# Binder design against immunity protein 50

The target is immunity protein 50 of a polymorphic toxin system from Kutzneria.

Target sequence: MSELWSSDRSFHPMQFTVSHSRLVLRGFGDSTEDYIDVEFIGVDRMELSRIMSGGIVLRTVETHEGYRPRESPRALLQVEIEWPGGVGFVAAQLVRVIRHSAGGVDPELVLVEPERAE

Starting minibinder: QDLARALRENSLEIIDENGKAVTFLFPAEAPRYIFRYGKIRYVIRYDPKTDRLTLERNPDAEEEEQ

All structures and binding effects here are predicted by computation, and none comes from an experiment.

## 1. Position 12

The first edit is L to F at position 12, in the binder's first strand, where leucine rests against target P13, M14 and Q15. Predicted binding is essentially unchanged. The ring keeps those neighbors and also reaches target F16 and L23, so it appears to fit, but the extra contact alone brings no clear gain. The starting design remains the running best.

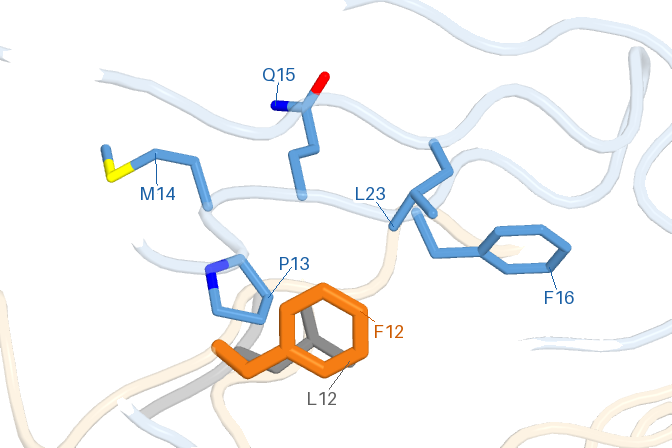
L to F at position 12, with the old side chain gray, the new one orange, and target P13, M14, Q15, F16 and L23 blue. Here and below, any dashes link polar atoms that lie close in one sampled model; the text goes by what most predictions agree on, which may be fewer bonds.

## 2. Positions 37 and 53

This variant combines Y to V at position 37 with L to D at position 53. Y37, in the third strand, covers target V18 and S19. L53, in the fifth, touches target P13 and M46 and forms backbone hydrogen bonds with target L48.

Predicted binding is weaker, and both edits are dropped. V37 reaches only target V18. D53 keeps the backbone pairing and gains a salt bridge to target R50, but loses the nonpolar contacts. The bridge probably cannot repay the lost packing, though either edit could be responsible.

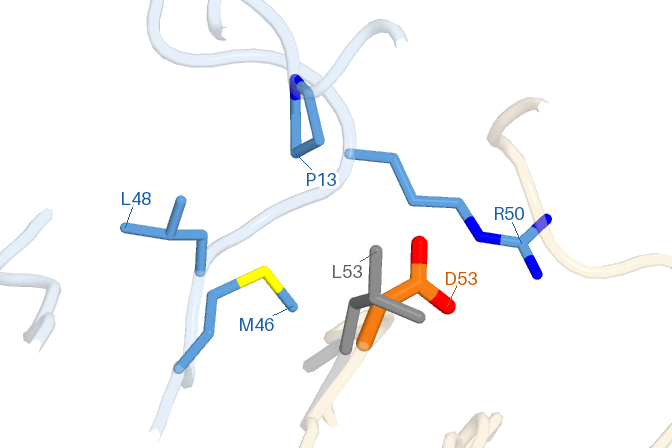
L to D at position 53, with target P13, M46, L48 and R50.

## 3. Positions 9 and 10

In the binder's helix, the edits are E to Y at position 9 and N to Q at position 10. E9 lies against target I51, and N10 hydrogen-bonds to target R50. The variant is predicted to bind about as well as the running best and is not kept. Y9 still meets target I51, while Q10 finds no stable partner. Either the hydrogen bond matters little or tyrosine offsets its loss.

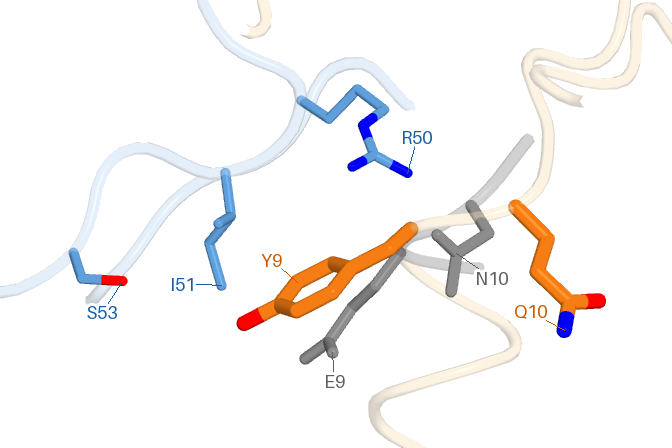
E to Y at position 9 and N to Q at position 10, with target R50, I51 and S53.

## 4. Position 8

Next comes R to P at position 8, where the helical arginine leans on target M14 and F28. Predicted binding holds steady, so arginine stays. Proline touches target H12 instead. Since proline usually strains a helix, this tolerance suggests that the arginine side chain contributes little.

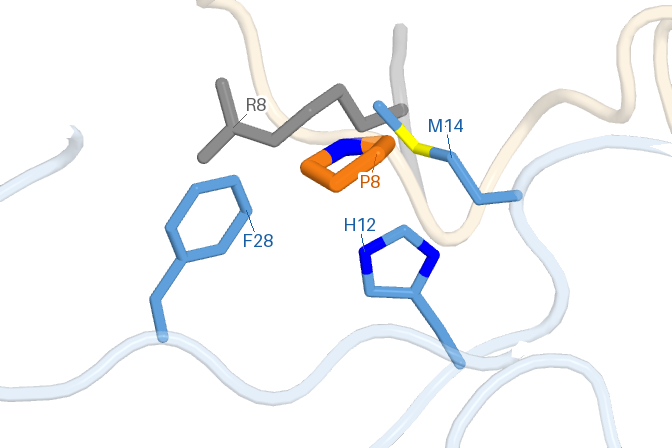
R to P at position 8, with target H12, M14 and F28.

## 5. Positions 52 and 53

The fifth strand receives R to K at position 52 and L to E at position 53. R52 contacts target E47 and L48, with a salt bridge to the former, and hydrogen-bonds to the backbone of target V87. L53 sits against target P13 and M46.

Predicted binding is far weaker, and the variant is discarded. It has no reliably modelled position on the target, so new contacts cannot be read. A carboxylate in a nonpolar site is a plausible cause, consistent with variant 2, but lysine may also fail to reproduce arginine's hydrogen bonding.

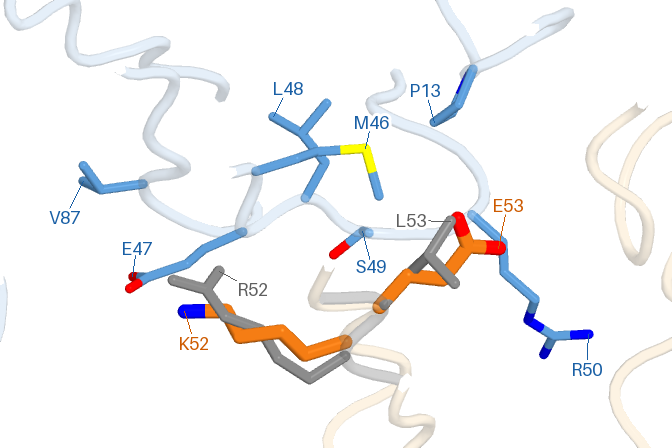
R to K at position 52 and L to E at position 53, with target P13, M46, E47, L48, S49, R50 and V87.

## 6. Positions 12 and 42

Here L to F at position 12 is paired with Y to F at position 42. L12 touches target P13, M14 and Q15. Y42, in the fourth strand, lies against target F16 and V18 and hydrogen-bonds to target S21.

Predicted binding is stronger, and this variant becomes the running best. F12 again extends to target F16 and L23. F42 loses the hydrogen bond but contacts target F16, V18 and S21. Removing a hydroxyl may suit this largely nonpolar patch. F12 alone made no difference, so the gain points to F42 or to the two rings together.

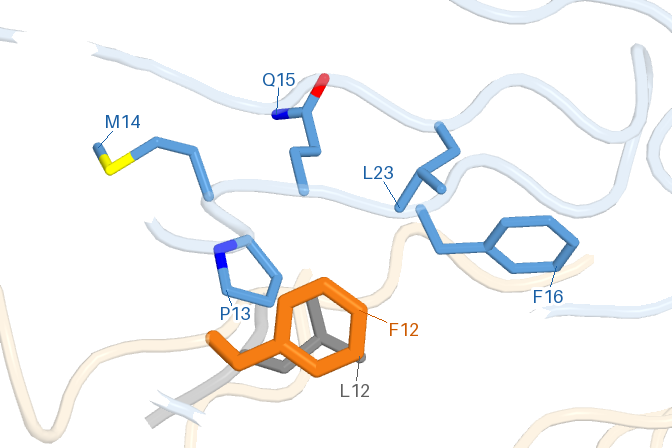
L to F at position 12, with target P13, M14, Q15, F16 and L23.

## 7. Positions 14 and 59

The edits are I to V at position 14, in the first strand, and P to I at position 59, in a loop. I14 only grazes target F16 and V18, as P59 does target R70. Little changes in predicted binding, and neither edit is kept. V14 contacts target F16, and I59 has no lasting contact. Binder R57 gains a salt bridge to target D44 while binder E56 loses its bridge to target R45, changes that may cancel.

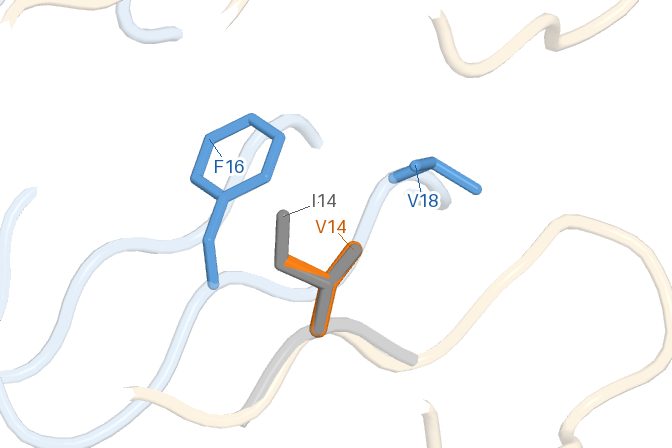
I to V at position 14, with target F16 and V18.

## 8. Positions 26 and 53

This variant carries F to L at position 26 and L to I at position 53. F26, in a loop, rests on target R50, while L53 touches target P13 and M46. Predicted binding is on a par with the running best, which stands. L26 still meets target R50, and I53 keeps leucine's contacts while also reaching that arginine. Both replacements preserve nonpolar character, which likely explains their tolerance.

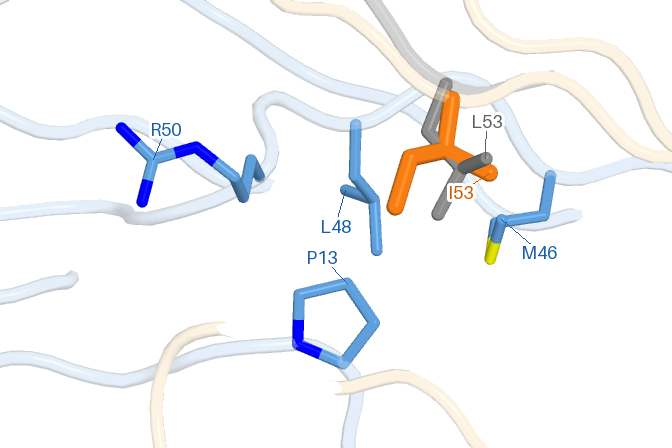
L to I at position 53, with target P13, M46, L48 and R50.

## 9. Position 36

The edit is R to Y at position 36, a third-strand residue that just brushes target V18. It leaves predicted binding about where it was and is not adopted. Tyrosine is equally marginal, so the lost charge and added ring probably have little target surface to act on.

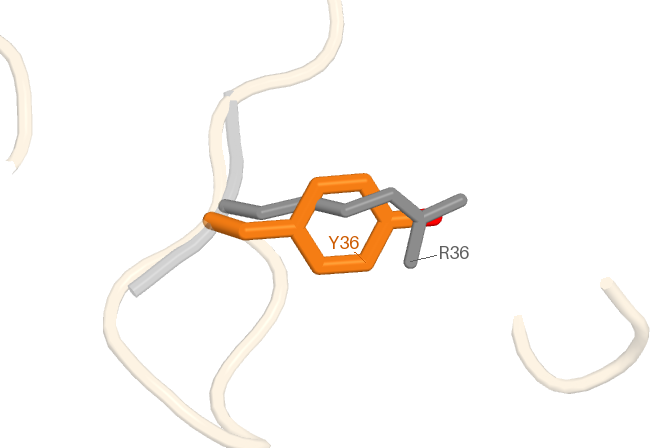
R to Y at position 36, with no target residue close enough to draw.

## 10. Position 53

Now L to I at position 53 is made alone, replacing the leucine beside target P13 and M46. Predicted binding is similar, and leucine is retained. Isoleucine keeps target M46 and the backbone pairing with target L48, but trades target P13 for R50. The site seems to accept either aliphatic shape.

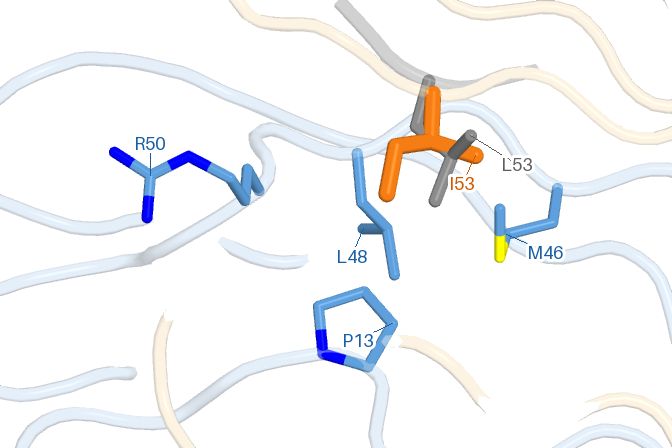
L to I at position 53, with target P13, M46, L48 and R50.

## 11. Position 8

This variant makes R to A at position 8. In the running best, R8 touches target F28, and its backbone hydrogen-bonds to target H12. With alanine, predicted binding is stronger, and the edit is carried forward.

A8 preserves both interactions. Binder R5 now reaches target F28 and the backbone of G29, and binder E9 meets target H12, although binder R52 loses its salt bridge to target E47. A small, helix-friendly residue may let the helix settle more closely against the target. Proline is compact too, but lacks alanine's helical preference.

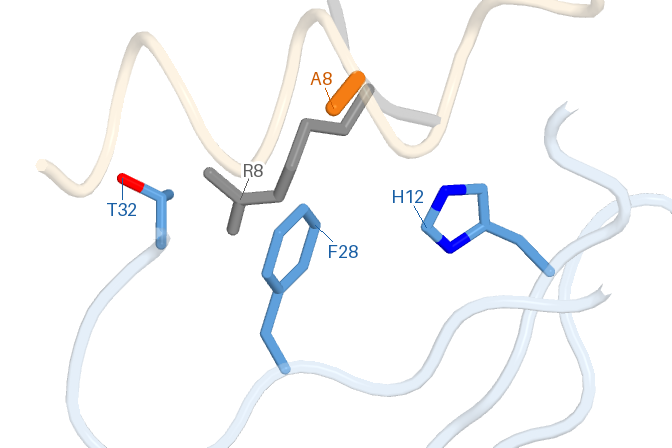
R to A at position 8, with target H12, F28 and T32.

## 12. Positions 13 and 26

E to Q at position 13 comes with F to L at position 26. E13 pairs through its backbone with target M14 and F16, and both touches and hydrogen-bonds to target Q15. F26 lies against target R50.

The pair gives weaker predicted binding and is set aside. Q13 keeps the hydrogen bonds but loses the packing against target Q15, and binder F12 slips away from target L23. L26 still contacts target R50. Its tolerance in variant 8 casts suspicion on Q13, but that was a different background, so the cause is unsettled.

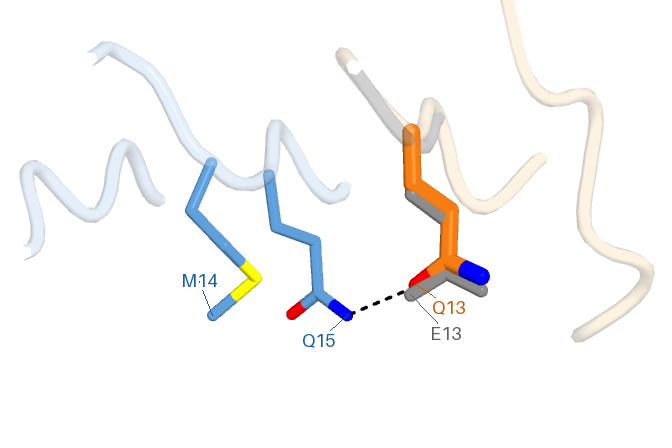
E to Q at position 13, with target M14 and Q15.

## 13. Positions 5 and 22

The edits are R to Q at position 5 and V to I at position 22. R5, in the helix, contacts target F28 and hydrogen-bonds to the backbone of target G29. V22, in the second strand, has no regular target partner.

Predicted binding comes out weaker, so neither is kept. Q5 retains target F28 but loses the hydrogen bond, and I22 remains out of contact. Glutamine may be too short, although an effect of I22 on the binder's fold cannot be excluded.

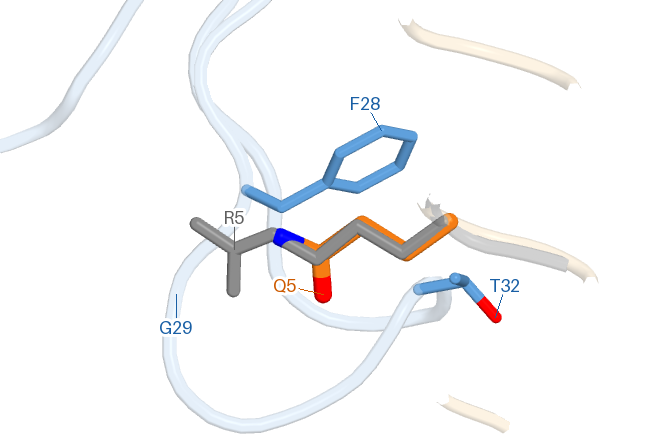
R to Q at position 5, with target F28, G29 and T32.

## 14. Positions 16 and 56

This variant joins D to R at position 16 with E to Y at position 56. D16, in the first strand, skims target V18. E56, in the fifth, lies along target R45 and forms a salt bridge with it.

There is no clear shift in predicted binding, and the running best stands. R16 stays peripheral, while Y56 touches target R45 without the bridge. Binder R52 regains its salt bridge to target E47, which may compensate.

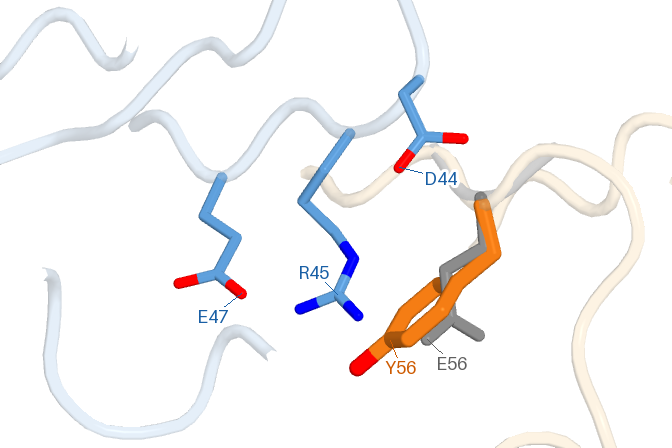
E to Y at position 56, with target D44, R45 and E47.

## 15. Position 6

The edit is A to L at position 6, a helix residue with no persistent target contact. Predicted binding stays much the same, and alanine remains. Leucine does not engage the target either, so its extra nonpolar surface apparently goes unused.

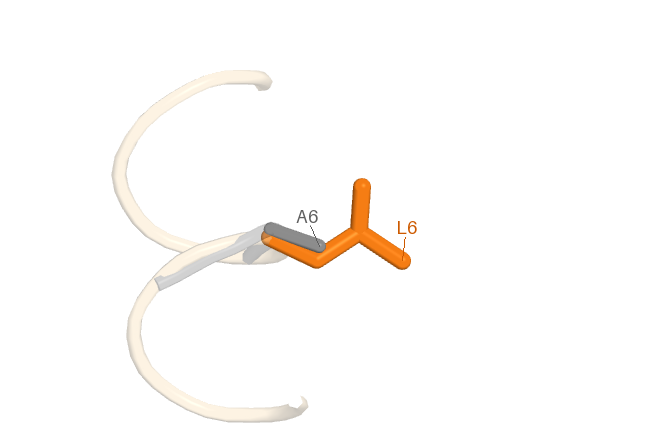
A to L at position 6, with no target residue near enough to show.

## 16. Position 55

Here the edit is L to F at position 55. This fifth-strand leucine nestles against target F16 and M46 and pairs with the backbone of the latter. Predicted binding is weaker with phenylalanine, which is not retained.

F55 keeps those contacts and adds target V43, D44 and R45. However, binder F12 loses target L23, and binder F42 loses target S21. The larger ring probably crowds the cluster around target F16 and displaces its neighbors.

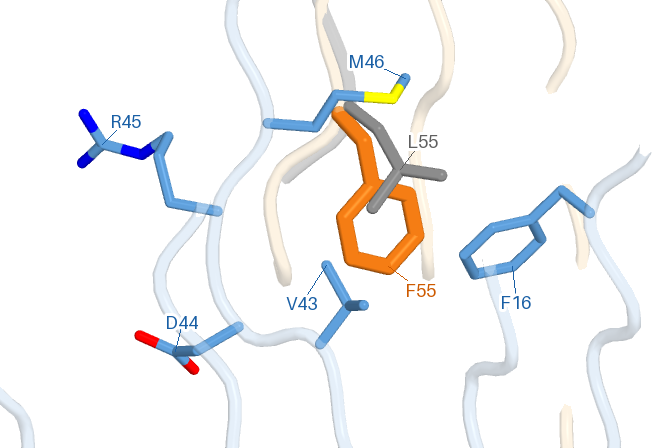
L to F at position 55, with target F16, V43, D44, R45 and M46.

## 17. Position 8

This variant makes A to V at position 8, where alanine touches target F28 and forms a backbone hydrogen bond to target H12. The result is weaker predicted binding, so alanine stays. V8 keeps target F28 but loses the hydrogen bond. Valine is bulkier near the backbone and less suited to helices, which may disturb the close fit.

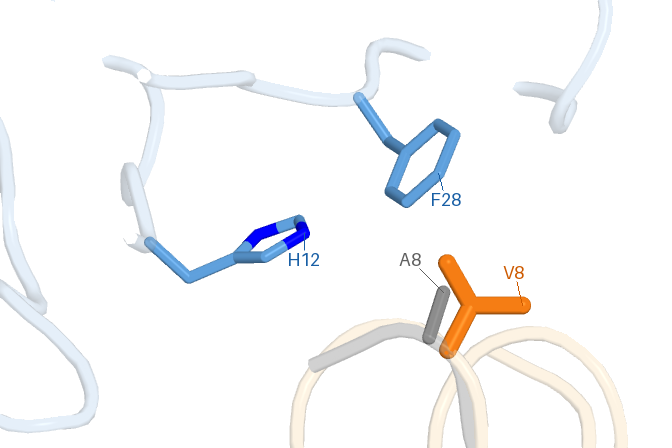
A to V at position 8, with target H12 and F28.

## The resulting design

The overall best is variant 11, carrying R to A at position 8, L to F at position 12 and Y to F at position 42. Its predicted binding is far stronger than the starting design's, and its interface is modelled with confidence.

Final sequence: QDLARALAENSFEIIDENGKAVTFLFPAEAPRYIFRYGKIRFVIRYDPKTDRLTLERNPDAEEEEQ

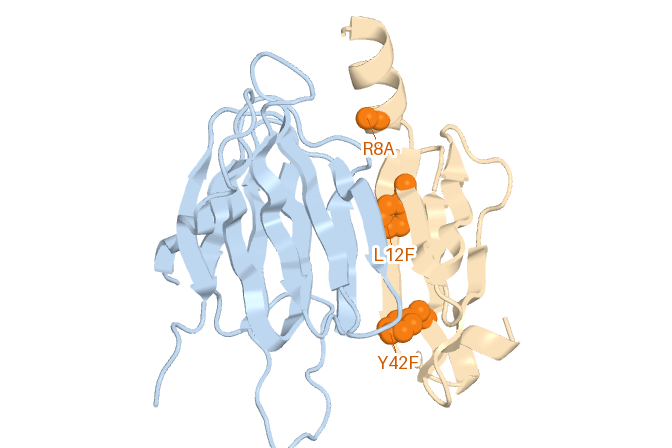
The final complex, with the target pale blue, the binder pale orange, and side chains that differ from the start as orange spheres.

## What this target wants

The predictions favor backbone pairing along two stretches of the target. Binder E13 and I15 pair with target M14, F16 and V18, while binder D51, L53, L55 and R57 pair with target R50, L48, M46 and D44.

Around target F16, they favor a well-fitted nonpolar cluster: phenylalanines at binder positions 12 and 42, taken together, and leucine at 55. Binder position 53 accepts leucine or isoleucine. Near target H12 and F28, the binder's helix does best with alanine at 8. Binder R5, E13, Y37 and R52 are worth preserving, though each was replaced only alongside another edit.

The predictions argue against valine at binder position 8, phenylalanine at 55 and, less certainly, acidic residues at 53. Edits at the binder's peripheral positions 6 and 36 offer no predicted gain.